Q: The target is the antitermination protein NusG from Flavobacteriales, with this sequence: MSWYALQTKPRNEKKVARVLEILGIIVYCPLITEIYQWSDRKKKIVRPLIPSYIFLKLDAHQYNLVFDVPGVVRYLFWQGKPAVVRDSEIEVMKIWLSDEIIDAKVENLQPGDVFKVSKGLFKGKEGIVYEVNKNRVQLLLKEFGIKITITRKQRKKVFS

The starting minibinder is: QFLFELDKKNPKASLDEFKKAVRERVGDEKKADLLDELIEEYRDDSPDEKDLMVKLINKLLNQ

Predicted starting complex, target first:
Amino acid sequence: MSWYALQTKPRNEKKVARVLEILGIIVYCPLITEIYQWSDRKKKIVRPLIPSYIFLKLDAHQYNLVFDVPGVVRYLFWQGKPAVVRDSEIEVMKIWLSDEIIDAKVENLQPGDVFKVSKGLFKGKEGIVYEVNKNRVQLLLKEFGIKITITRKQRKKVFS
Amino acid sequence: QFLFELDKKNPKASLDEFKKAVRERVGDEKKADLLDELIEEYRDDSPDEKDLMVKLINKLLNQ
């Protein structure tokens, strides 16, 4: 089984994900929590980290089942084949996007991003996690064409 | 079999009735919570989109 990226209509990511989960498909919709100060109150907003995309882990005979679900557009393709995301990349997103206070940035891959990682101090597997330090990770999803930078916000406290 | 239709004259109250009917039909609280969240995502959508959602859930519950 492999992870695939499924494009949905805008603002349909959670609708599609919930229907697919009810159908028994393994789904991951990466979410980010943003806190806004409105007047004298804080407002918590949860949104998809990657607009219009969710991730599915499925067998070959489940592949076409998604098209019965309203709001599904298409699978993302890379070089004539469905784009694949690795289990380790999904797991890193799940761990780093947990309930901790974090900052997350999604950018298009630049031509040099993969080359820079391959030649830099932190050489690694293409399209995989680079732990920049204990508070910062960078994911290069080559077949998706994006990079994701997740930073943990830490506060120095002395407890005794 | 489970078959529910929205009242086109009062669609918002009909959605709340639908959520209640779905929860009573479904024995699994976790699945019922997921269905509740799904139904709520359609509250501000067009009547046609709500009808499609209701037909989808009717189909899912009759499998």
């Amino acid at each position: 089984m492999s992870w695939y990226a499924l494009q949905t209509k805008p603002r349909n990511e959670k609708k599609v994900a919930r229907v697919l989960e009810i159908l028994g498909i393994i789904v991951y919709c990466p979410l980010i929590t943003e806190i806004y100060q409105w007047s004298d109150r804080k407002k918590k907003i949860v949104r998809p980290l990657i607009p219009s995309y969710i991730f599915l882990k499925l067998d070959a005979h489940q592949y076409n089942l998604v098209f019965d679900v309203p709001g599904v557009v298409r699978y993302l393709f890379w070089q004539g084949k469905p784009a694949v995301v690795r289990d380790s990349e999904i797991e890193v997103m799940k761990i780093w996007l947990s309930d901790e206070i974090i900052d997350a940035k999604v950018e298009n891959l630049q031509p040099g991003d993969v080359f820079k990682v391959s030649k830099g101090l932190f050489k690694g597997k293409e399209g995989i996690v680079y732990e920049v330090n204990k508070n910062r990770v960078q994911l290069l999803l080559k077949e998706f064409g994006i990079k994701i930078t997740i930073t943990r916000k830490q506060r120095k406290k002395v407890f005794s | 079999q489970f078959l529910f239709e929205l009242d086109k004259k009062n669609p918002k109250a009909s959605l709340d009735e639908f959520k209640k009917a779905v929860r009573e039909r479904v024995g699994d609280e976790k699945k019922a919570d997921l269905l509740d969240e799904l139904i709520e995502e359609y509250r501000d959508d067009s009547p046609d989109e709500k009808d499609l959602m209701v037909k989808l859930i009717n189909k899912l519950l009759n499998q």

A: All structures and binding effects discussed here are computed predictions, not laboratory measurements.

Q: The first step is L38A. This leucine in the binder's second helix rests against target K15, R18 and V19. What's the verdict?

A: Unfavourable, with weaker predicted binding, so the starting design remains the parent sequence, the one the next change is made from. The variant has no reliable placement on the target. Alanine is probably too short to cover V19 and the hydrocarbon stems of K15 and R18.

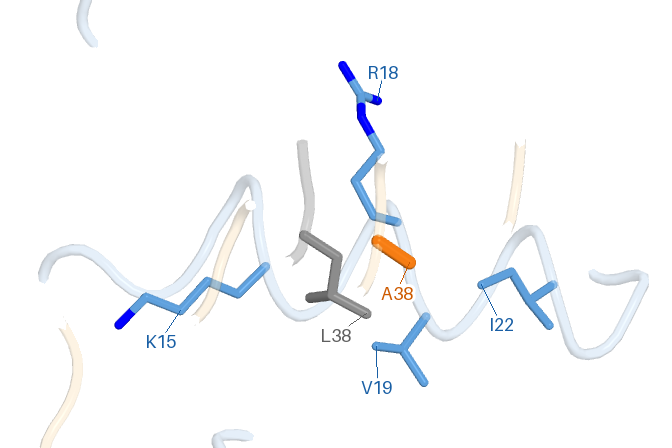
L38A is shown with the old side chain in gray, the new one in orange, and target K15, R18, V19 and I22 in blue. Here and below, any dashes link polar atoms that lie close in one sampled model; some don't hold up in repeat predictions, and the text doesn't count them.

Q: Binder L56, in the third helix, touches target V19 and P70. Relative to the parent sequence, is L56F predicted to bind more tightly or more loosely?

A: Much more loosely in the prediction, so leucine stays. No dependable binding arrangement emerges. Phenylalanine is also hydrophobic, which suggests that the trouble lies in the size or shape of its ring.

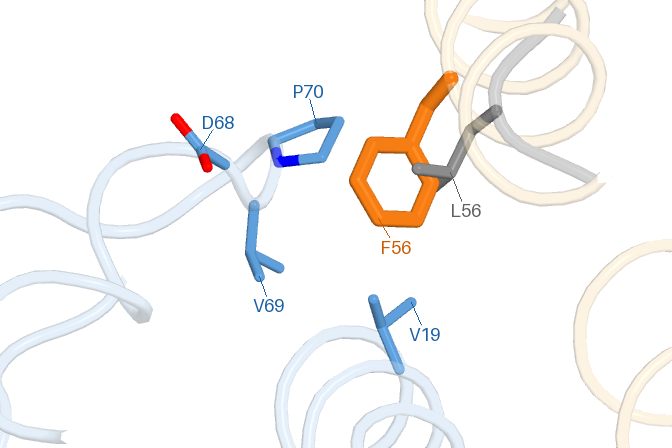
L56F is shown with target V19, D68, V69 and P70.

Q: Binder E37, in the second helix, lies against target R18 and forms a salt bridge with it. Does E37Q outperform the parent sequence?

A: Yes, it is predicted to bind better, and it becomes the parent sequence. Glutamine still lies against R18, with a hydrogen bond replacing the salt bridge. Apparently a neutral amide serves this arginine well, though the contacts alone don't explain why it beats a charged partner.

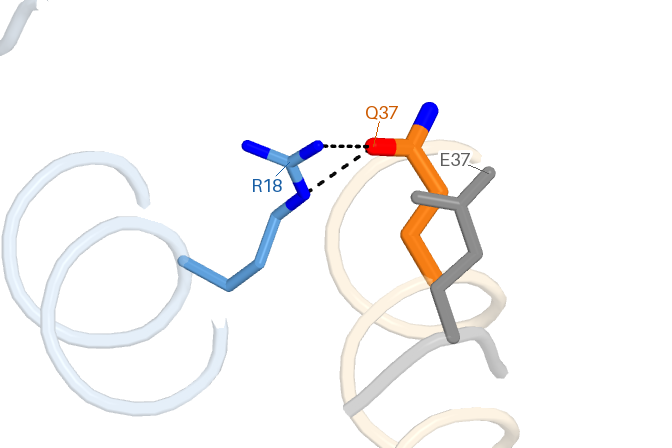
E37Q is shown beside target R18.

Q: Binder L34, also in the second helix, leans on target E21 and I22. What happens if we go with L34V?

A: Predicted binding gets much weaker, and the change is dropped. The variant's position on the target is uncertain. Valine is shorter and branches close to the backbone, so it may both lose reach and sit less comfortably in a helix.

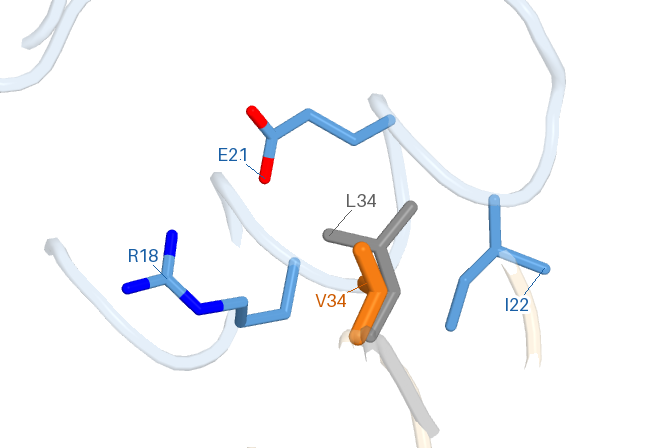
L34V is overlaid on the parent's pose, with target R18, E21 and I22.

Q: Binder D45 sits in a loop and makes a salt bridge with target K15. What's the verdict on D45R?

A: Strongly unfavourable, with far weaker modelled binding, so aspartate is kept. There is no trustworthy complex to inspect, but reversing the charge would be expected to turn attraction to K15 into repulsion.

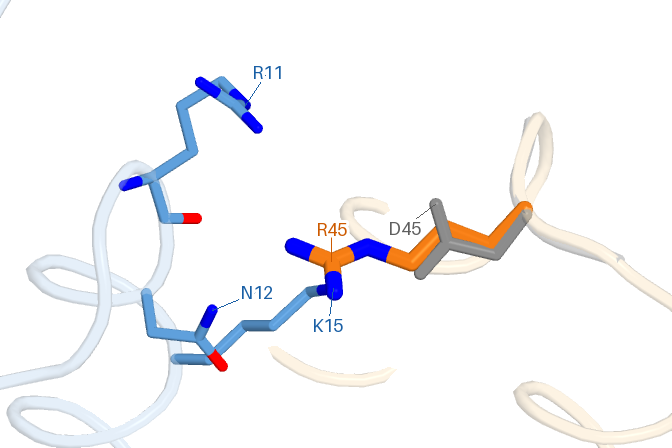
D45R is overlaid on the parent's pose, with target R11, N12 and K15.

Q: In the current parent sequence, binder L56 rests on target P70. Is L56G computed to be a tighter or a looser binder?

A: It is computed to be far looser, and L56 remains. The binder finds no clear seat on the target. Glycine removes the side chain that meets the proline, and its flexibility may also unsettle the third helix.

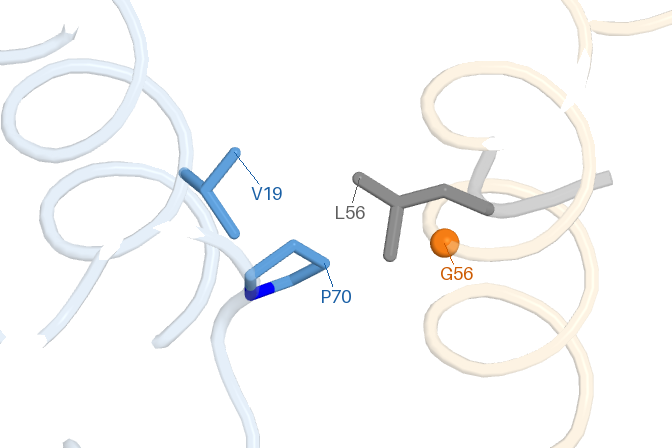
L56G is shown with target V19 and P70.

Q: D45L puts leucine in place of the binder's loop aspartate that pairs with target K15. Is it fair to say this outperforms the parent sequence?

A: No, it is predicted to underperform badly, so D45 stays. Its binding geometry is unresolved. Since an uncharged replacement suffers as well as a positive one, the salt bridge itself probably matters, though aspartate could also help shape the loop.

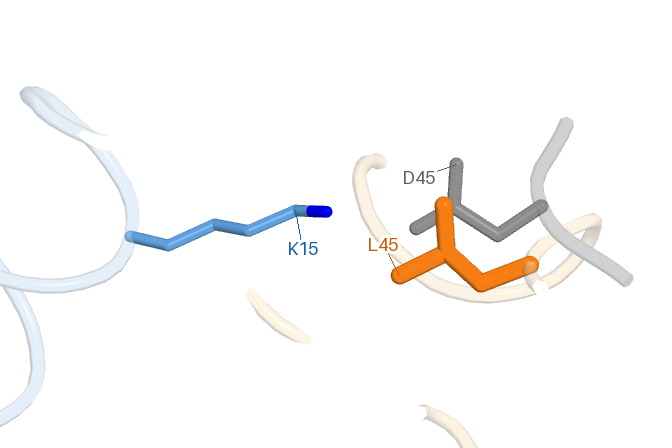
L45 from the D45L variant is overlaid on the parent's pose, with target K15.

Q: Binder L35, in the second helix, contacts target I22. What happens to binding with L35Y?

A: It improves greatly in the prediction, and Y35 joins Q37 in the parent sequence. Tyrosine keeps the contact with I22, while binder L38 loses its contact with target K15. The broad ring may cover the hydrophobic isoleucine more fully, but no new partner explains the size of the gain.

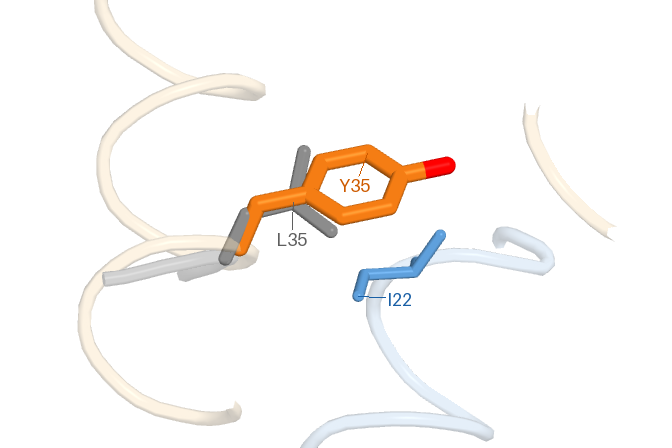
L35Y is shown beside target I22.

Q: Binder K31, in the second helix, only grazes target I22. What's the verdict on K31H?

A: Very unfavourable, with much weaker expected binding, so lysine is retained. Histidine makes no consistent contact with the target, and the binder shifts position. Losing so faint a contact hardly explains the result; lysine may help indirectly by supporting the helix.

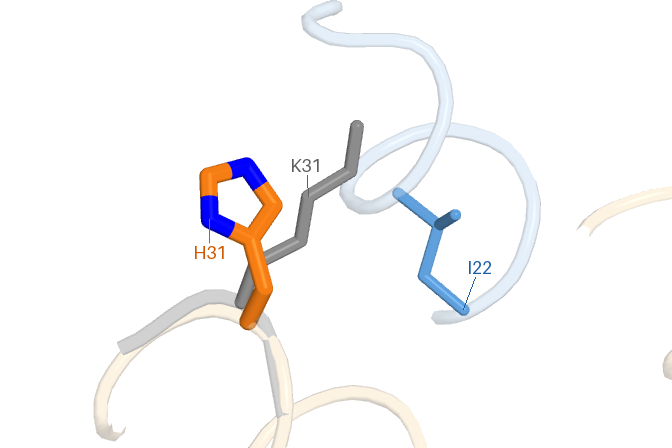
K31H is shown with target I22.

Q: This step is Q37N/N58Q. Binder Q37 touches and hydrogen-bonds to target R18, while binder N58, in the third helix, has no regular target partner. Is the prediction tighter or looser?

A: Predicted binding is tighter, and both changes enter the parent sequence. N37 still touches R18, without the hydrogen bond, and Q58 has no regular partner either. Binder E41 regains a salt bridge to R18 seen in the starting design. The shorter asparagine might leave room for that pairing, but neither change appears alone, so neither can take the credit.

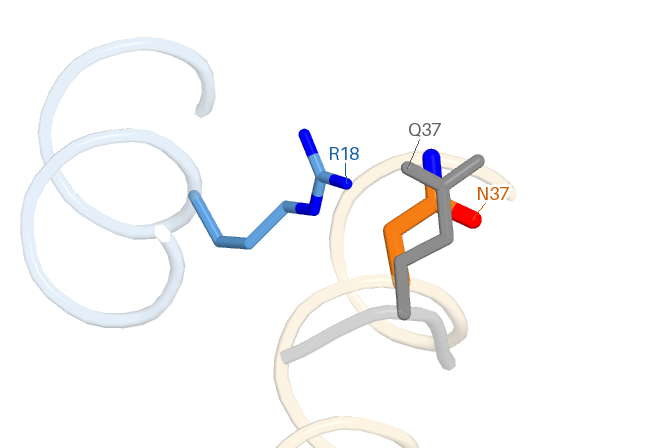
Q37N is shown beside target R18.

Q: L34A shortens the binder leucine that meets target E21 and I22. Does this variant outperform the parent sequence?

A: No, it underperforms in the prediction and is set aside. Alanine just brushes I22 and no longer reaches E21. Because alanine suits helices well, lost packing is the likelier cause.

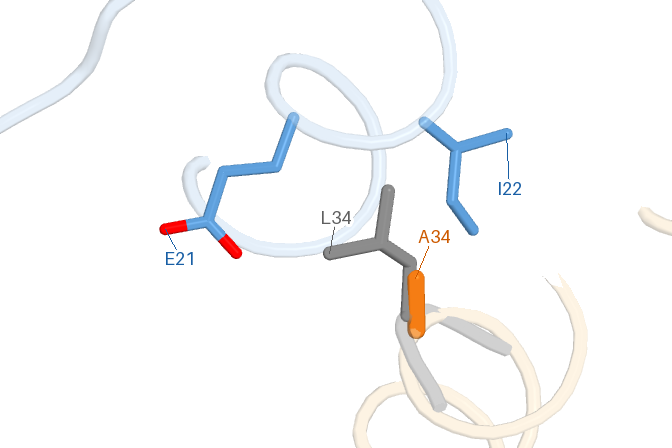
L34A is shown with target E21 and I22.

Q: Binder E41, in the second helix, lies against target K14 and forms salt bridges with K14 and R18. What happens if we go with E41M?

A: Modelled binding gets far weaker, so glutamate stays. Methionine rests against target K15 and R18, with a backbone hydrogen bond to K15. Elsewhere, binder L60 picks up target L23, and binder L34 loses target E21. The new contacts apparently cannot make up for the missing salt bridges.

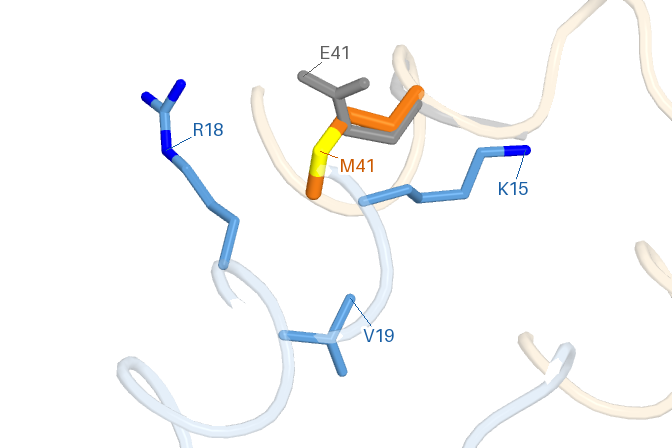
E41M is shown with target K15, R18 and V19, with the parent overlaid on the variant's pose.

Q: Binder Y42, in the second helix, sits against target K15. What's the verdict on Y42R?

A: Strongly unfavourable for predicted binding, and tyrosine is kept. The variant cannot be placed with confidence. An aromatic ring can lie along a lysine side chain, whereas arginine probably brings unwelcome positive charge to an already positive patch.

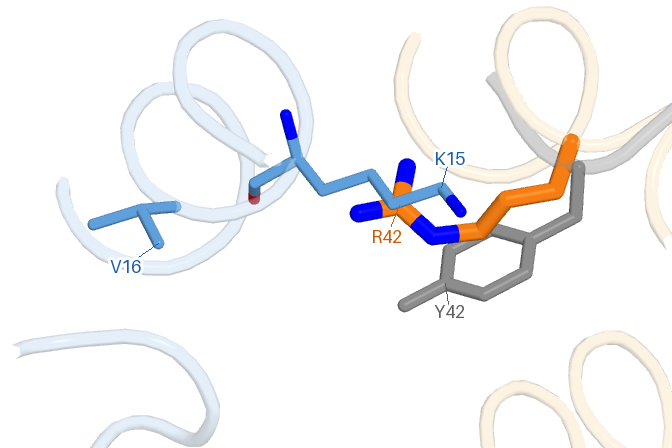
Y42R is overlaid on the parent's pose, with target K15 and V16.

Q: L34N/L56F alters two binder leucines, the first touching target E21 and I22, the second target P70. Should we expect a tighter or a looser binder?

A: A far looser one is predicted, so neither change is carried forward. N34 only skims I22, while F56 contacts target V19 and P70. The short, polar asparagine probably gives up useful packing, but L56F alone also fares poorly in the starting design, so either or both could be responsible.

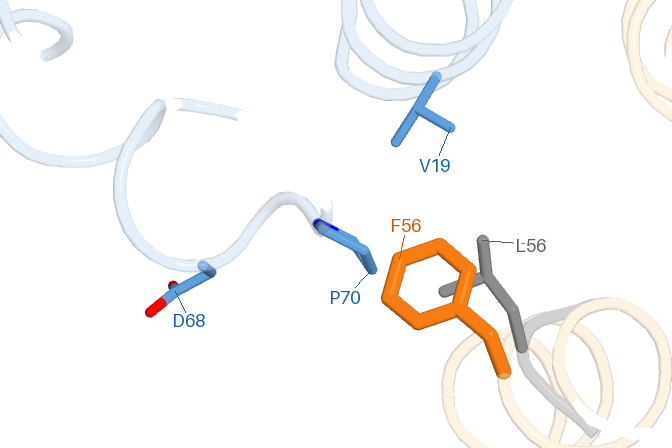
L56F is shown with target V19, D68 and P70.

Q: L34Y puts a ring where the binder's leucine meets target E21 and I22. Does it outperform the parent sequence?

A: No, its computed binding falls far short, and L34 remains. No convincing complex emerges, and the ring may simply be too bulky. With smaller side chains also losing, this position seems to need leucine's particular size and shape.

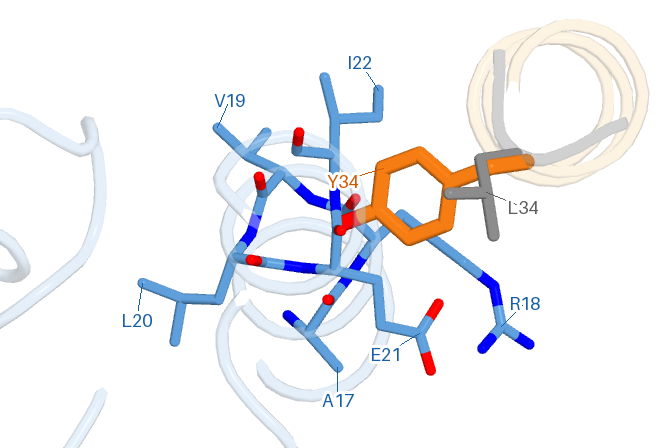
L34Y is overlaid on the parent's pose, with target residues including R18, E21 and I22.

Q: What happens with Y42H, which replaces the binder tyrosine lying against target K15?

A: Binding is predicted to weaken sharply, so Y42 stays. The variant's placement is too uncertain to assign contacts. Histidine's smaller, more polar ring may offer the lysine too little surface, suggesting that aromatic character alone is not enough.

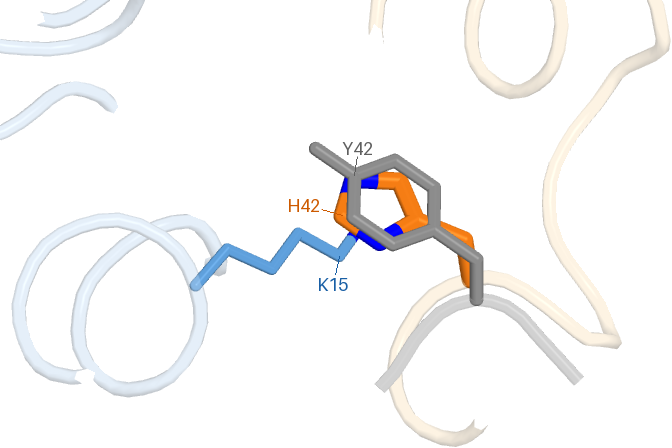
Y42H is shown beside target K15.

Q: Binder N37 rests against target R18. What's the verdict on N37Y?

A: Very unfavourable, with much weaker predicted binding, so asparagine is retained. There is no well-defined bound arrangement. Tyrosine can stack with arginine in other settings, but here it may crowd a site that accommodates glutamate, glutamine and asparagine.

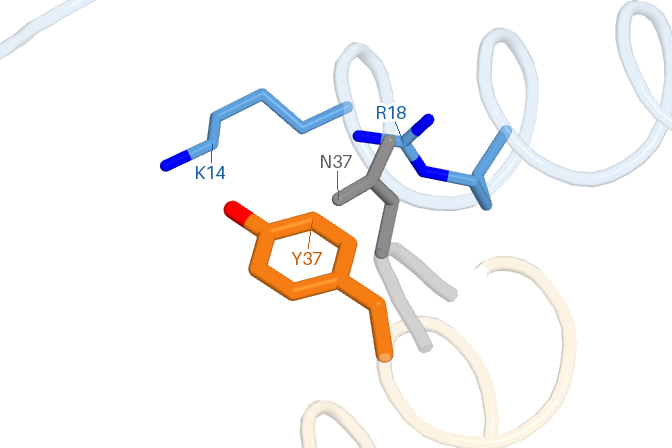
N37Y is shown with target K14 and R18.

Q: E41Y replaces the binder glutamate that bridges target K14 and R18. Is it modelled as tighter or looser than the parent sequence?

A: It is modelled as far looser, and E41 stays. Where the variant would sit is unclear. Tyrosine, like methionine, cannot form those salt bridges, which supports the idea that this position needs negative charge.

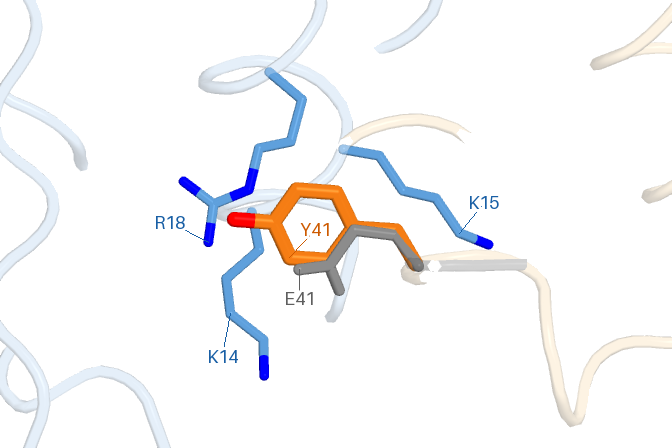
E41Y is overlaid on the parent's pose, with target K14, K15 and R18.

Q: Which design comes out best overall?

A: The one carrying L35Y/E37N/N58Q relative to the start. It is predicted to bind far better than the starting design, with a confidently modelled interface. Its sequence is: QFLFELDKKNPKASLDEFKKAVRERVGDEKKADLYDNLIEEYRDDSPDEKDLMVKLIQKLLNQ

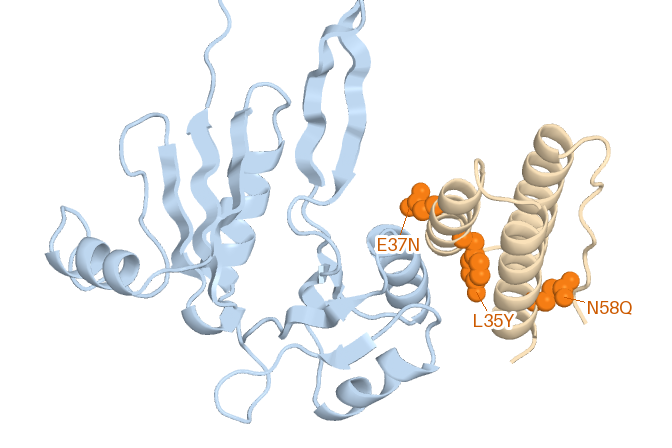
The whole final complex is shown with the target in pale blue, the binder in pale orange, and side chains that differ from the start as orange spheres.

Q: What does this target want from a binder?

A: The predictions favor a binder that matches two neighbouring patches on a target helix. At the positive patch, they favor acidic side chains at binder positions 41 and 45, with E41 bridging target K14 and R18, and D45 pairing with target K15. Binder Y42 adds a broad ring against K15. Not every position near that patch needs an acid: binder position 37, beside R18, does well with a neutral amide.

At the more hydrophobic patch, they favor binder L34 against target E21 and I22, binder Y35 against I22, and binder L38 across target R18, V19 and I22. Nearby, binder L56 meets P70 in a target loop.

They argue against removing the charges at binder 41 and 45, shortening those leucines, or replacing Y42 with arginine or histidine. Aromatic bulk is favored at 35 but not at 34, 37, 41 or 56. Even a residue at the fringe deserves care, as the large predicted loss with K31H suggests.